# Nanobody variants against the NlpC/P60 domain of MT2245

Target, the NlpC/P60 domain of the probable endopeptidase MT2245 from Mycobacterium tuberculosis: GGDRTAVVQAALTQVGAPYAWGGAAPGGFDCSGLVMWAFQQAGIALPHSSQALAHGGQPVALSDLQPGDVLTFYSDASHAGIYIGDGLMVHSSTYGVPVRVVPMDSSGPIYDARRY

Starting binder, a 123-residue nanobody: EVQLVESGGGVVQPGRSLRLSCAASGFTFSDAEDHWVRQAPGKGLEWIGNIDNDGDTYYNPSLKSLVTISRDDSTNTLYLQMNSLRAEDTAIYYCARIDMVKTEGRITIGASWGKGTLVTVSS

A model of the two together, with the target as the first chain:
């Protein structure tokens, strides 16, 4: 569908954007800020909180991931990214590292996957 | 099609340095980024860092002081320099090339992986 494609495409336009704590707009994103912003481009309002993202929407088994699904990481769900297919995700990870496409499981243990 | 072959792994004593190589062949795509990733026994993948098409490098903050990524365009070879190796650095080390291609306003992603090279840090 168009919504999941629009989310993925919006996030990919931001590859190279700097990490900024509390950021949720082009020019600077934290992890959940990128997710929130990308979904906003598809008309879907999500919280600016990786913990809230980890518990909303519908749960998704990792074997059933589709592009646009939200991945959260660590036992406290302290990090988030957007699955883009083929075992890859786009995320804004931390200071000094701009938004990047990386293997989905290279940021730490996956907490959960959610579909919005 | 891009093919990637890692080399330079082996057994090394703690405290030593090691340089890994990743030889690339095939066409180079626009906006391609080259990455190093490792996997310790029984663990998930750990992103080490990347070098982009402009030569800028970015690193996992937990490893930033221990590693340096470089690329030699004349030999199409990616390098990972690792210093002050510790037992926890024992892992299979992979290189990956991630290409972003814009066609008619749509972005598509391609990824190529090497087969990995084992580094064992053991006294």

Residues are numbered sequentially along each chain, not by an antibody scheme. None of these binders was made or assayed; all structures and binding effects are predictions.

The site was a largely hydrophobic surface spanning target Leu12, Val15, Ile84 and Val101 to Pro103, with charged Arg100 alongside. Binder Glu33 (CDR1) and Asp52 (CDR2) formed salt bridges with that arginine, and binder Tyr58 lay against it. CDR3 covered the region around target Leu12, while the binder's framework Leu45 and Trp47 met the loop bearing target Ser106.

## 1. Arg106Ile + Ile109Val

The Arg106Ile + Ile109Val variant was predicted to gain slightly in affinity and became the baseline. In CDR3, position 106 only grazed target Gln9 before and after. The shorter Val109 kept target Leu12 and Ile84 but no longer reached target Val101, while binder Met100 picked up target Leu12. These contacts did not clearly explain the gain.

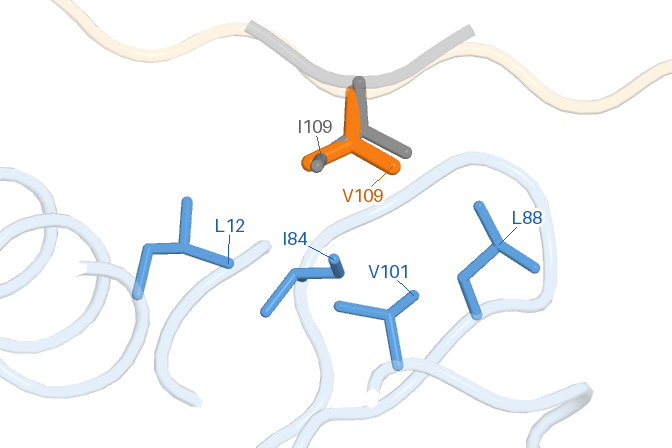
Ile109Val, with the old side chain in gray, the new one in orange, and target Leu12, Ile84, Leu88 and Val101 in blue. Dashes in these pictures mark polar contacts in a single prediction; the text follows the consensus of the predictions, so the two can differ.

## 2. Met100Tyr + Ala111Ser

For predicted binding, Met100Tyr + Ala111Ser was beneficial, and both CDR3 changes were carried forward. Met100 had touched target Leu12 and Val15. Tyr100 gave up the leucine, kept the valine, and both packed against target Val101 and hydrogen-bonded to its backbone. Position 111 stayed on target Leu88. Tyrosine's combination of ring and hydroxyl was a plausible cause, though it was not isolated.

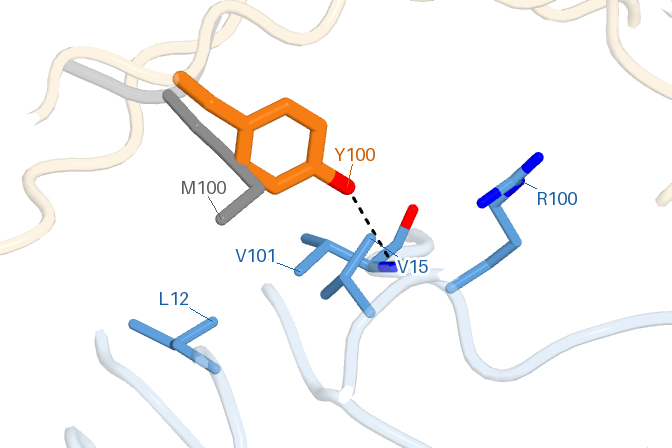
Met100Tyr beside target Leu12, Val15, Arg100 and Val101.

## 3. Asp52Trp + Asn53Ser

In modelled binding, Asp52Trp + Asn53Ser fell far short of the baseline. CDR2 position 52 traded its salt bridge with target Arg100 for packing against target Val15 and Gly16; position 53 had no stable contact either way. Binder Glu33 and Tyr58 also lost the arginine, suggesting that the bulky indole disturbed this region more than new contacts elsewhere could offset.

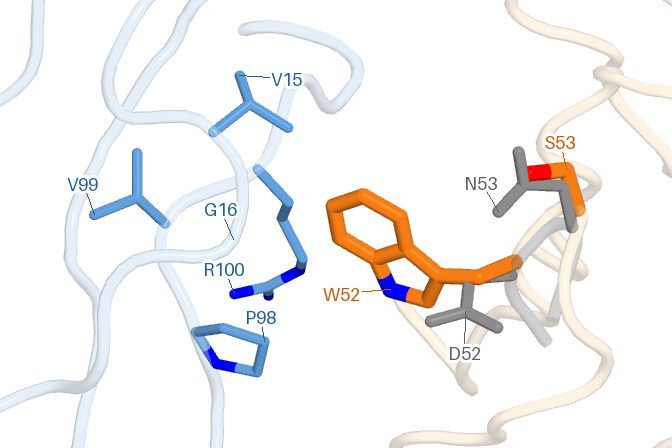
Asp52Trp + Asn53Ser with target Val15, Gly16 and Arg100.

## 4. Ile98Trp + Gly105Asp

The Ile98Trp + Gly105Asp mutant lost a great deal of predicted affinity. In the baseline's CDR3, Ile98 rested on target Val101 and Gly105 brushed target Gln9. The mutant could not be placed reliably, so crowding by tryptophan or reduced loop flexibility remained conjecture.

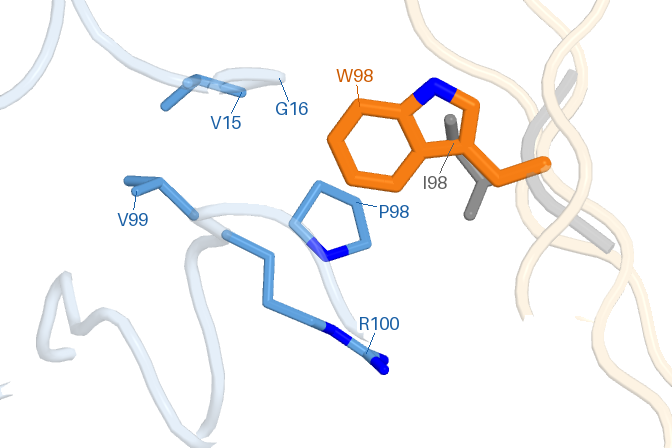
Ile98Trp near target Val15, Pro98 and Arg100, with the old binder overlaid on the new pose.

## 5. Glu33Asp + Tyr58Leu

As far as computed binding went, Glu33Asp + Tyr58Leu was severely detrimental. The shorter Asp33 lost the salt bridge to target Arg100. Leu58 scarcely reached that arginine and left target Pro98, where tyrosine had packed against both. Binder Leu45 also came away from target Asp105 and Ser106, so the smaller side chains appeared to unsettle the wider interface.

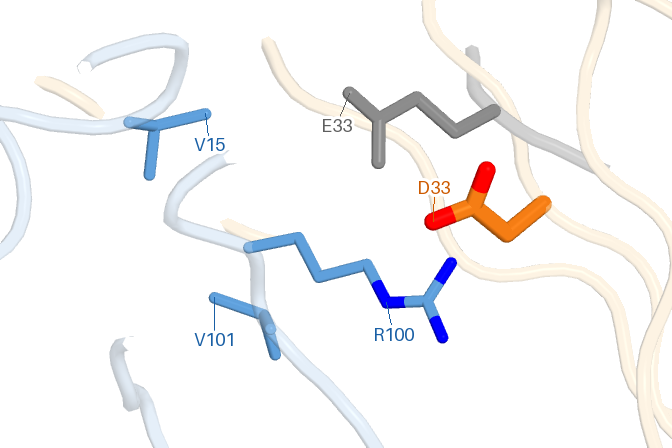
Glu33Asp with target Val15, Arg100 and Val101.

## 6. Ile98Leu + Gly105Gln

The Ile98Leu + Gly105Gln mutant was predicted to underperform the baseline by a wide margin. No trustworthy pose emerged to show what became of binder Ile98's contact with target Val101. Leucine differs from isoleucine only in branching, so shape may have mattered, but the glycine was replaced too.

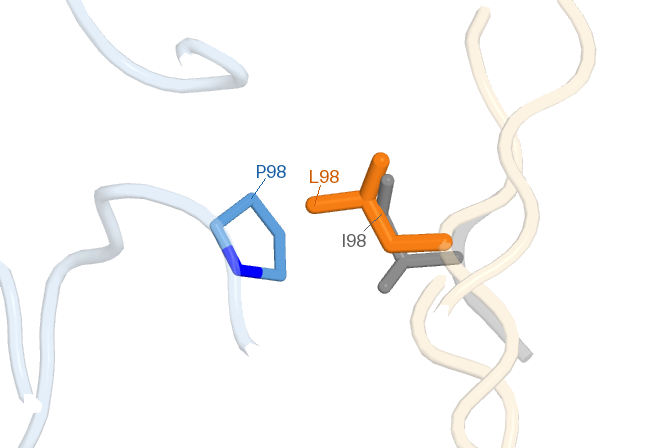
Ile98Leu near target Pro98, with the old binder overlaid on the new pose.

## 7. Asn53Tyr + Tyr100Leu

The Asn53Tyr + Tyr100Leu variant lost affinity in the prediction. Leu100 still packed against target Val15 and Val101, but its side chain could not make tyrosine's hydrogen bond. Position 53 stayed unengaged, and binder Glu33 lost its hold on target Arg100. Either missing polar interaction could have contributed.

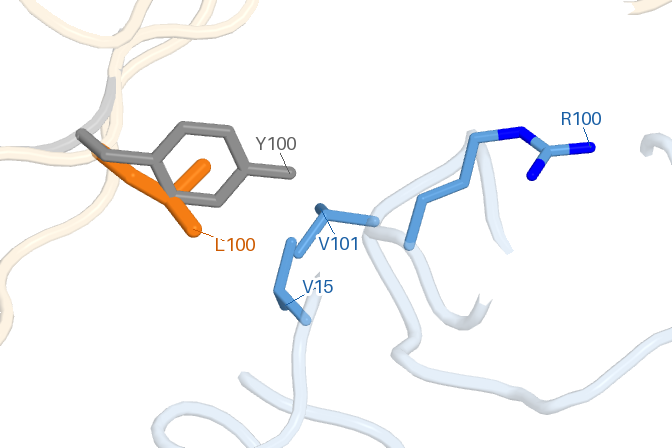
Tyr100Leu beside target Val15, Arg100 and Val101.

## 8. Asp52Trp + Asn53Asp

For modelled binding, Asp52Trp + Asn53Asp was strongly detrimental. Trp52 again lay on target Val15 and Gly16, and binder positions 33 and 52 lost their salt bridges to target Arg100. The new acid at 53 did not take over. The backbone hydrogen bond between binder Trp47 and target Ser106 also disappeared.

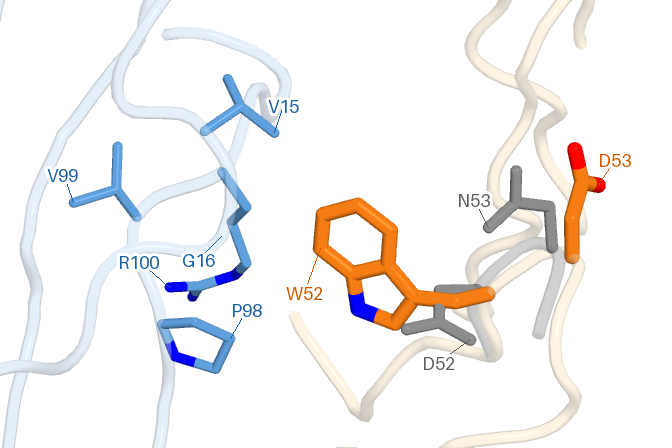
Asp52Trp + Asn53Asp with target Val15, Gly16 and Arg100.

## 9. Tyr58Phe + Gly105Gln

Tyr58Phe + Gly105Gln underperformed the baseline in predicted binding. Phe58 kept target Pro98 but lost target Arg100, hinting that the hydroxyl helped seat the ring. Gln105, like glycine, only skimmed target Gln9. Since this mutant retained a pose, Ile98Leu became the likelier source of trouble in mutant 6.

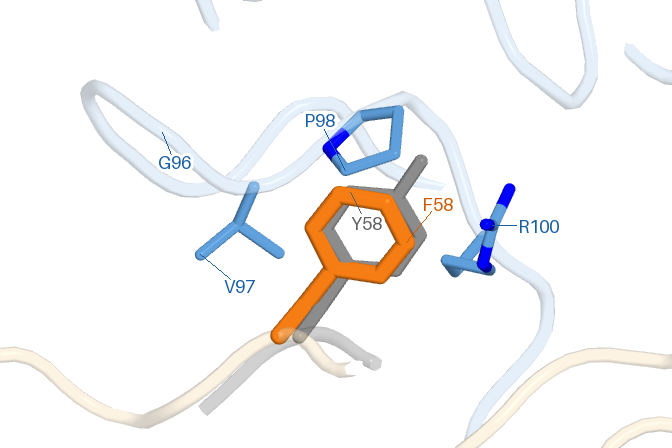
Tyr58Phe with target Gly96, Val97, Pro98 and Arg100.

## 10. Glu33Asp

The Glu33Asp variant lost a little computed affinity. Aspartate preserved the salt bridge to target Arg100 but, being one methylene shorter, apparently could not also pack against it. Binder Tyr58 shifted from that arginine to target Val97. The mild cost suggested that the large drop in mutant 5 involved Tyr58Leu.

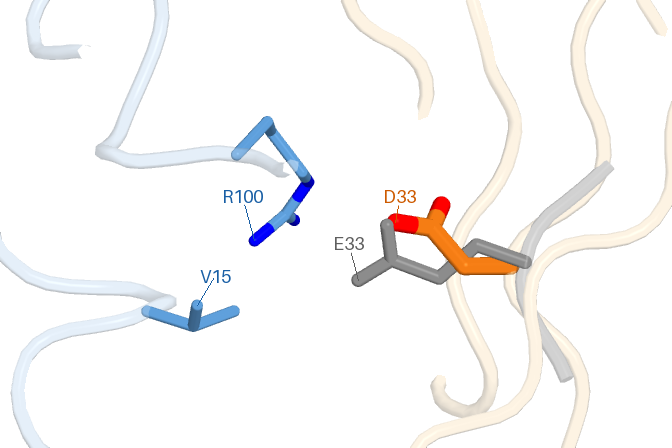
Glu33Asp beside target Val15 and Arg100.

## 11. Ser30Gly

As far as predicted binding went, Ser30Gly was slightly beneficial, and it joined the baseline. Neither residue at this CDR1 position made lasting contact with the target. Glycine may have eased the loop's conformation, but the contacts offered no explanation.

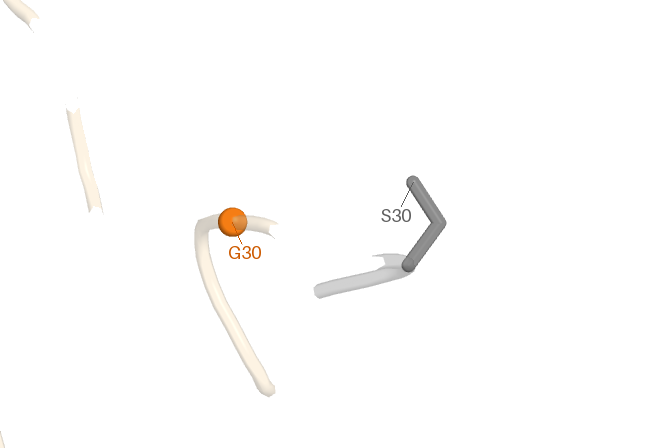
Ser30Gly, with the old binder overlaid on the new pose and no target residue near enough to draw.

## 12. Asp52Trp + Asp54Arg

The modelled binding of Asp52Trp + Asp54Arg fell below the baseline. Here Trp52 packed against target Arg100 in place of the salt bridge, while position 54 remained off the target. Binder Trp47 and Ser111 lost target Val97 and Leu88, respectively. Even against the arginine, an indole seemed a poor substitute for the small acid.

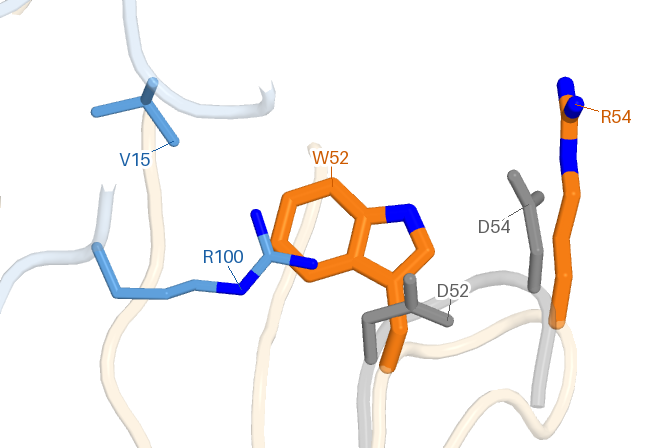
Asp52Trp + Asp54Arg with target Val15 and Arg100.

## 13. Tyr100Met + Val101Ile

The binder's Tyr100Met + Val101Ile variant was predicted to lose affinity. Met100 lay on target Leu12 and Val15, without tyrosine's packing and hydrogen bond at target Val101. The binder's own residue 101 had no stable contact in either form, making the missing tyrosine the likelier cause.

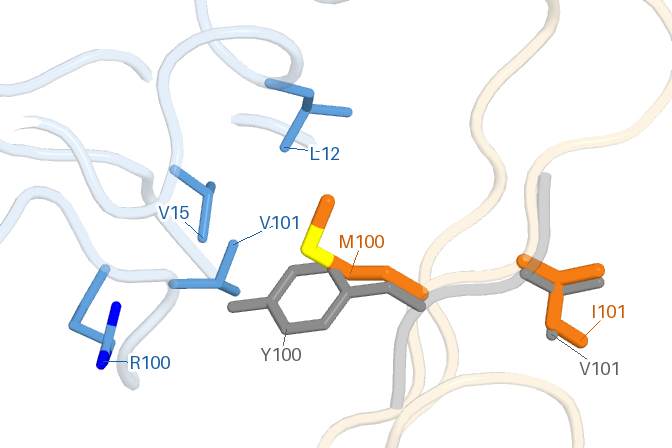
Binder Tyr100Met + Val101Ile with target Leu12, Val15, Arg100 and Val101.

## 14. Glu33Tyr + Tyr100Leu

For computed binding, Glu33Tyr + Tyr100Leu was highly detrimental. Tyr33 touched target Val15 and Arg100 but lacked the charge for a salt bridge. Leu100 kept target Val15 and lost target Val101. New contacts, including a hydrogen bond from binder His35 to the target Val101 backbone, evidently did not compensate.

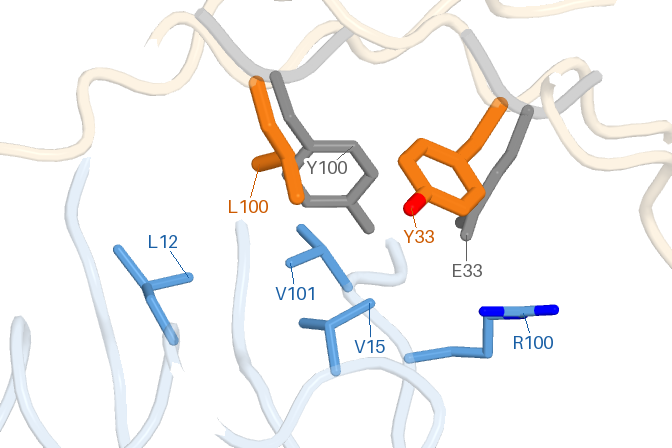
Glu33Tyr + Tyr100Leu with target Leu12, Val15, Arg100 and Val101.

## 15. Ala32Pro + Glu33Asp

The predicted binding of Ala32Pro + Glu33Asp roughly paralleled the baseline, which was retained. Position 32 stayed off the target, Asp33 only grazed target Arg100, and binder Asp52 lost its salt bridge too. Binder Trp47 also left target Ser106. The contacts did not explain why so little changed, which cautioned against treating the salt bridges as indispensable.

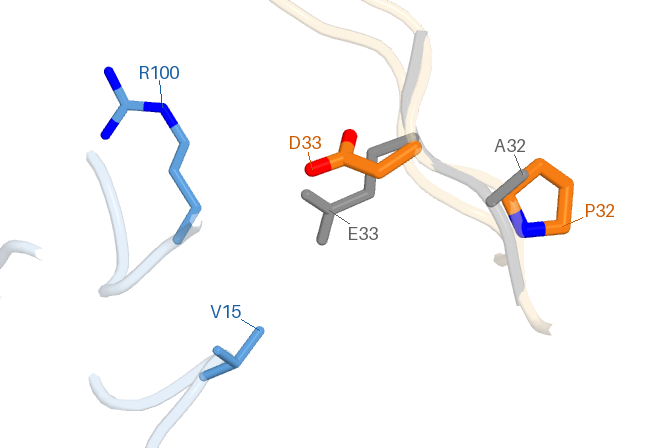
Ala32Pro + Glu33Asp with target Val15 and Arg100.

## 16. Asp52Trp + Val109Trp

The Asp52Trp + Val109Trp variant suffered a large loss of predicted affinity. Bulky rings replaced the acid paired with target Arg100 and the valine resting on target Leu12 and Ile84. Crowding was plausible, but the pose was too uncertain to assign blame.

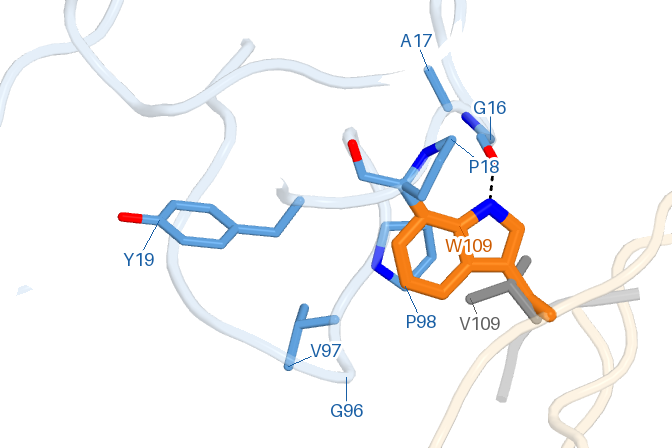
Val109Trp near target Gly16 to Tyr19 and Gly96 to Pro98, with the old binder overlaid on the new pose.

## 17. Asn53Asp

As far as modelled binding went, Asn53Asp was about neutral and was not kept. Neither side chain engaged the target, though binder Trp47 lost its packing against target Ser106. This pointed to Asp52Trp as the damaging change in mutant 8.

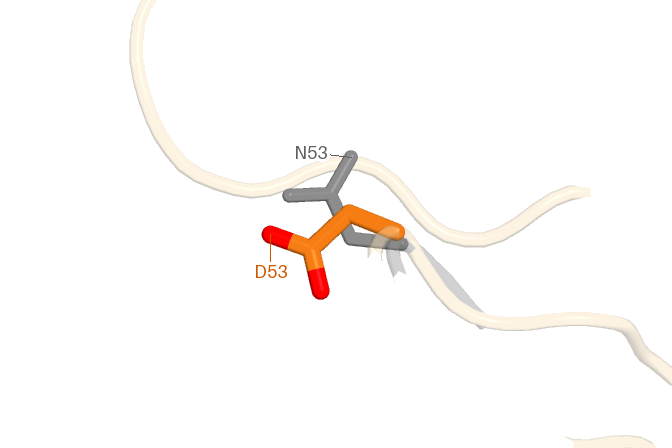
Asn53Asp, with no target residue near enough to draw.

## 18. Lys102Arg

Lys102Arg roughly matched the baseline in computed binding and was not adopted. The change preserved a positive charge at a CDR3 position that had no persistent target contact before or after.

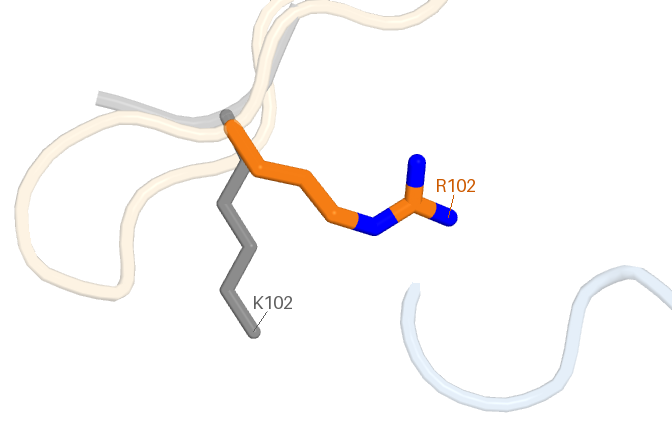
Lys102Arg, with no target residue within drawing range.

## Final design and lessons

The best design carried Ser30Gly + Met100Tyr + Arg106Ile + Ile109Val + Ala111Ser. It was predicted to bind far better than the start, with moderate confidence in the modelled interface.

Final sequence: EVQLVESGGGVVQPGRSLRLSCAASGFTFGDAEDHWVRQAPGKGLEWIGNIDNDGDTYYNPSLKSLVTISRDDSTNTLYLQMNSLRAEDTAIYYCARIDYVKTEGIITVGSSWGKGTLVTVSS

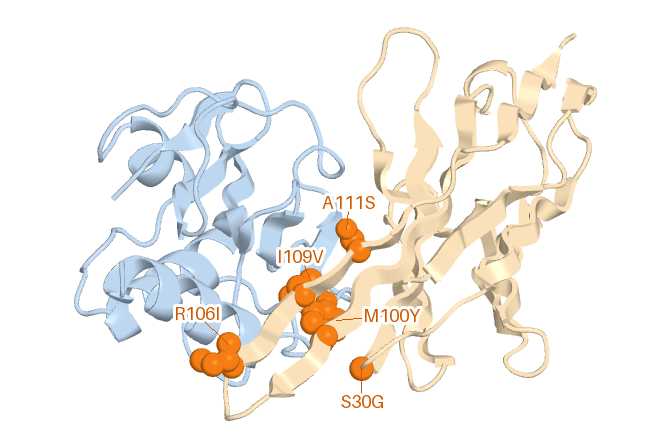
The final complex, with the target in pale blue, the binder in pale orange and side chains that differ from the start as orange spheres.

The predictions favored a CDR3 that covers the target's hydrophobic patch with aliphatic side chains: binder Ile98 on target Val101, binder Ile107 on target Leu12 and Thr13, and binder Val109 on target Leu12 and Ile84. At binder position 100 they favored tyrosine over methionine or leucine, probably for its hydrogen bond to the target backbone, although every comparison included another change.

Around target Arg100, they favored binder Glu33, Asp52 and Tyr58: a long acid, a small acid and a hydroxyl-bearing ring. Aspartate at 33 cost little alone and was tolerated alongside binder Pro32. The framework's Leu45, Trp47, Pro61 and Trp113 completed the interface but were never varied.

The clearest change to avoid was tryptophan at binder position 52, which lowered predicted binding in every pairing. Mutants replacing binder Ile98 or Tyr58, or placing an aromatic ring at 33 or 109, also fared poorly, though none of those changes was tried alone.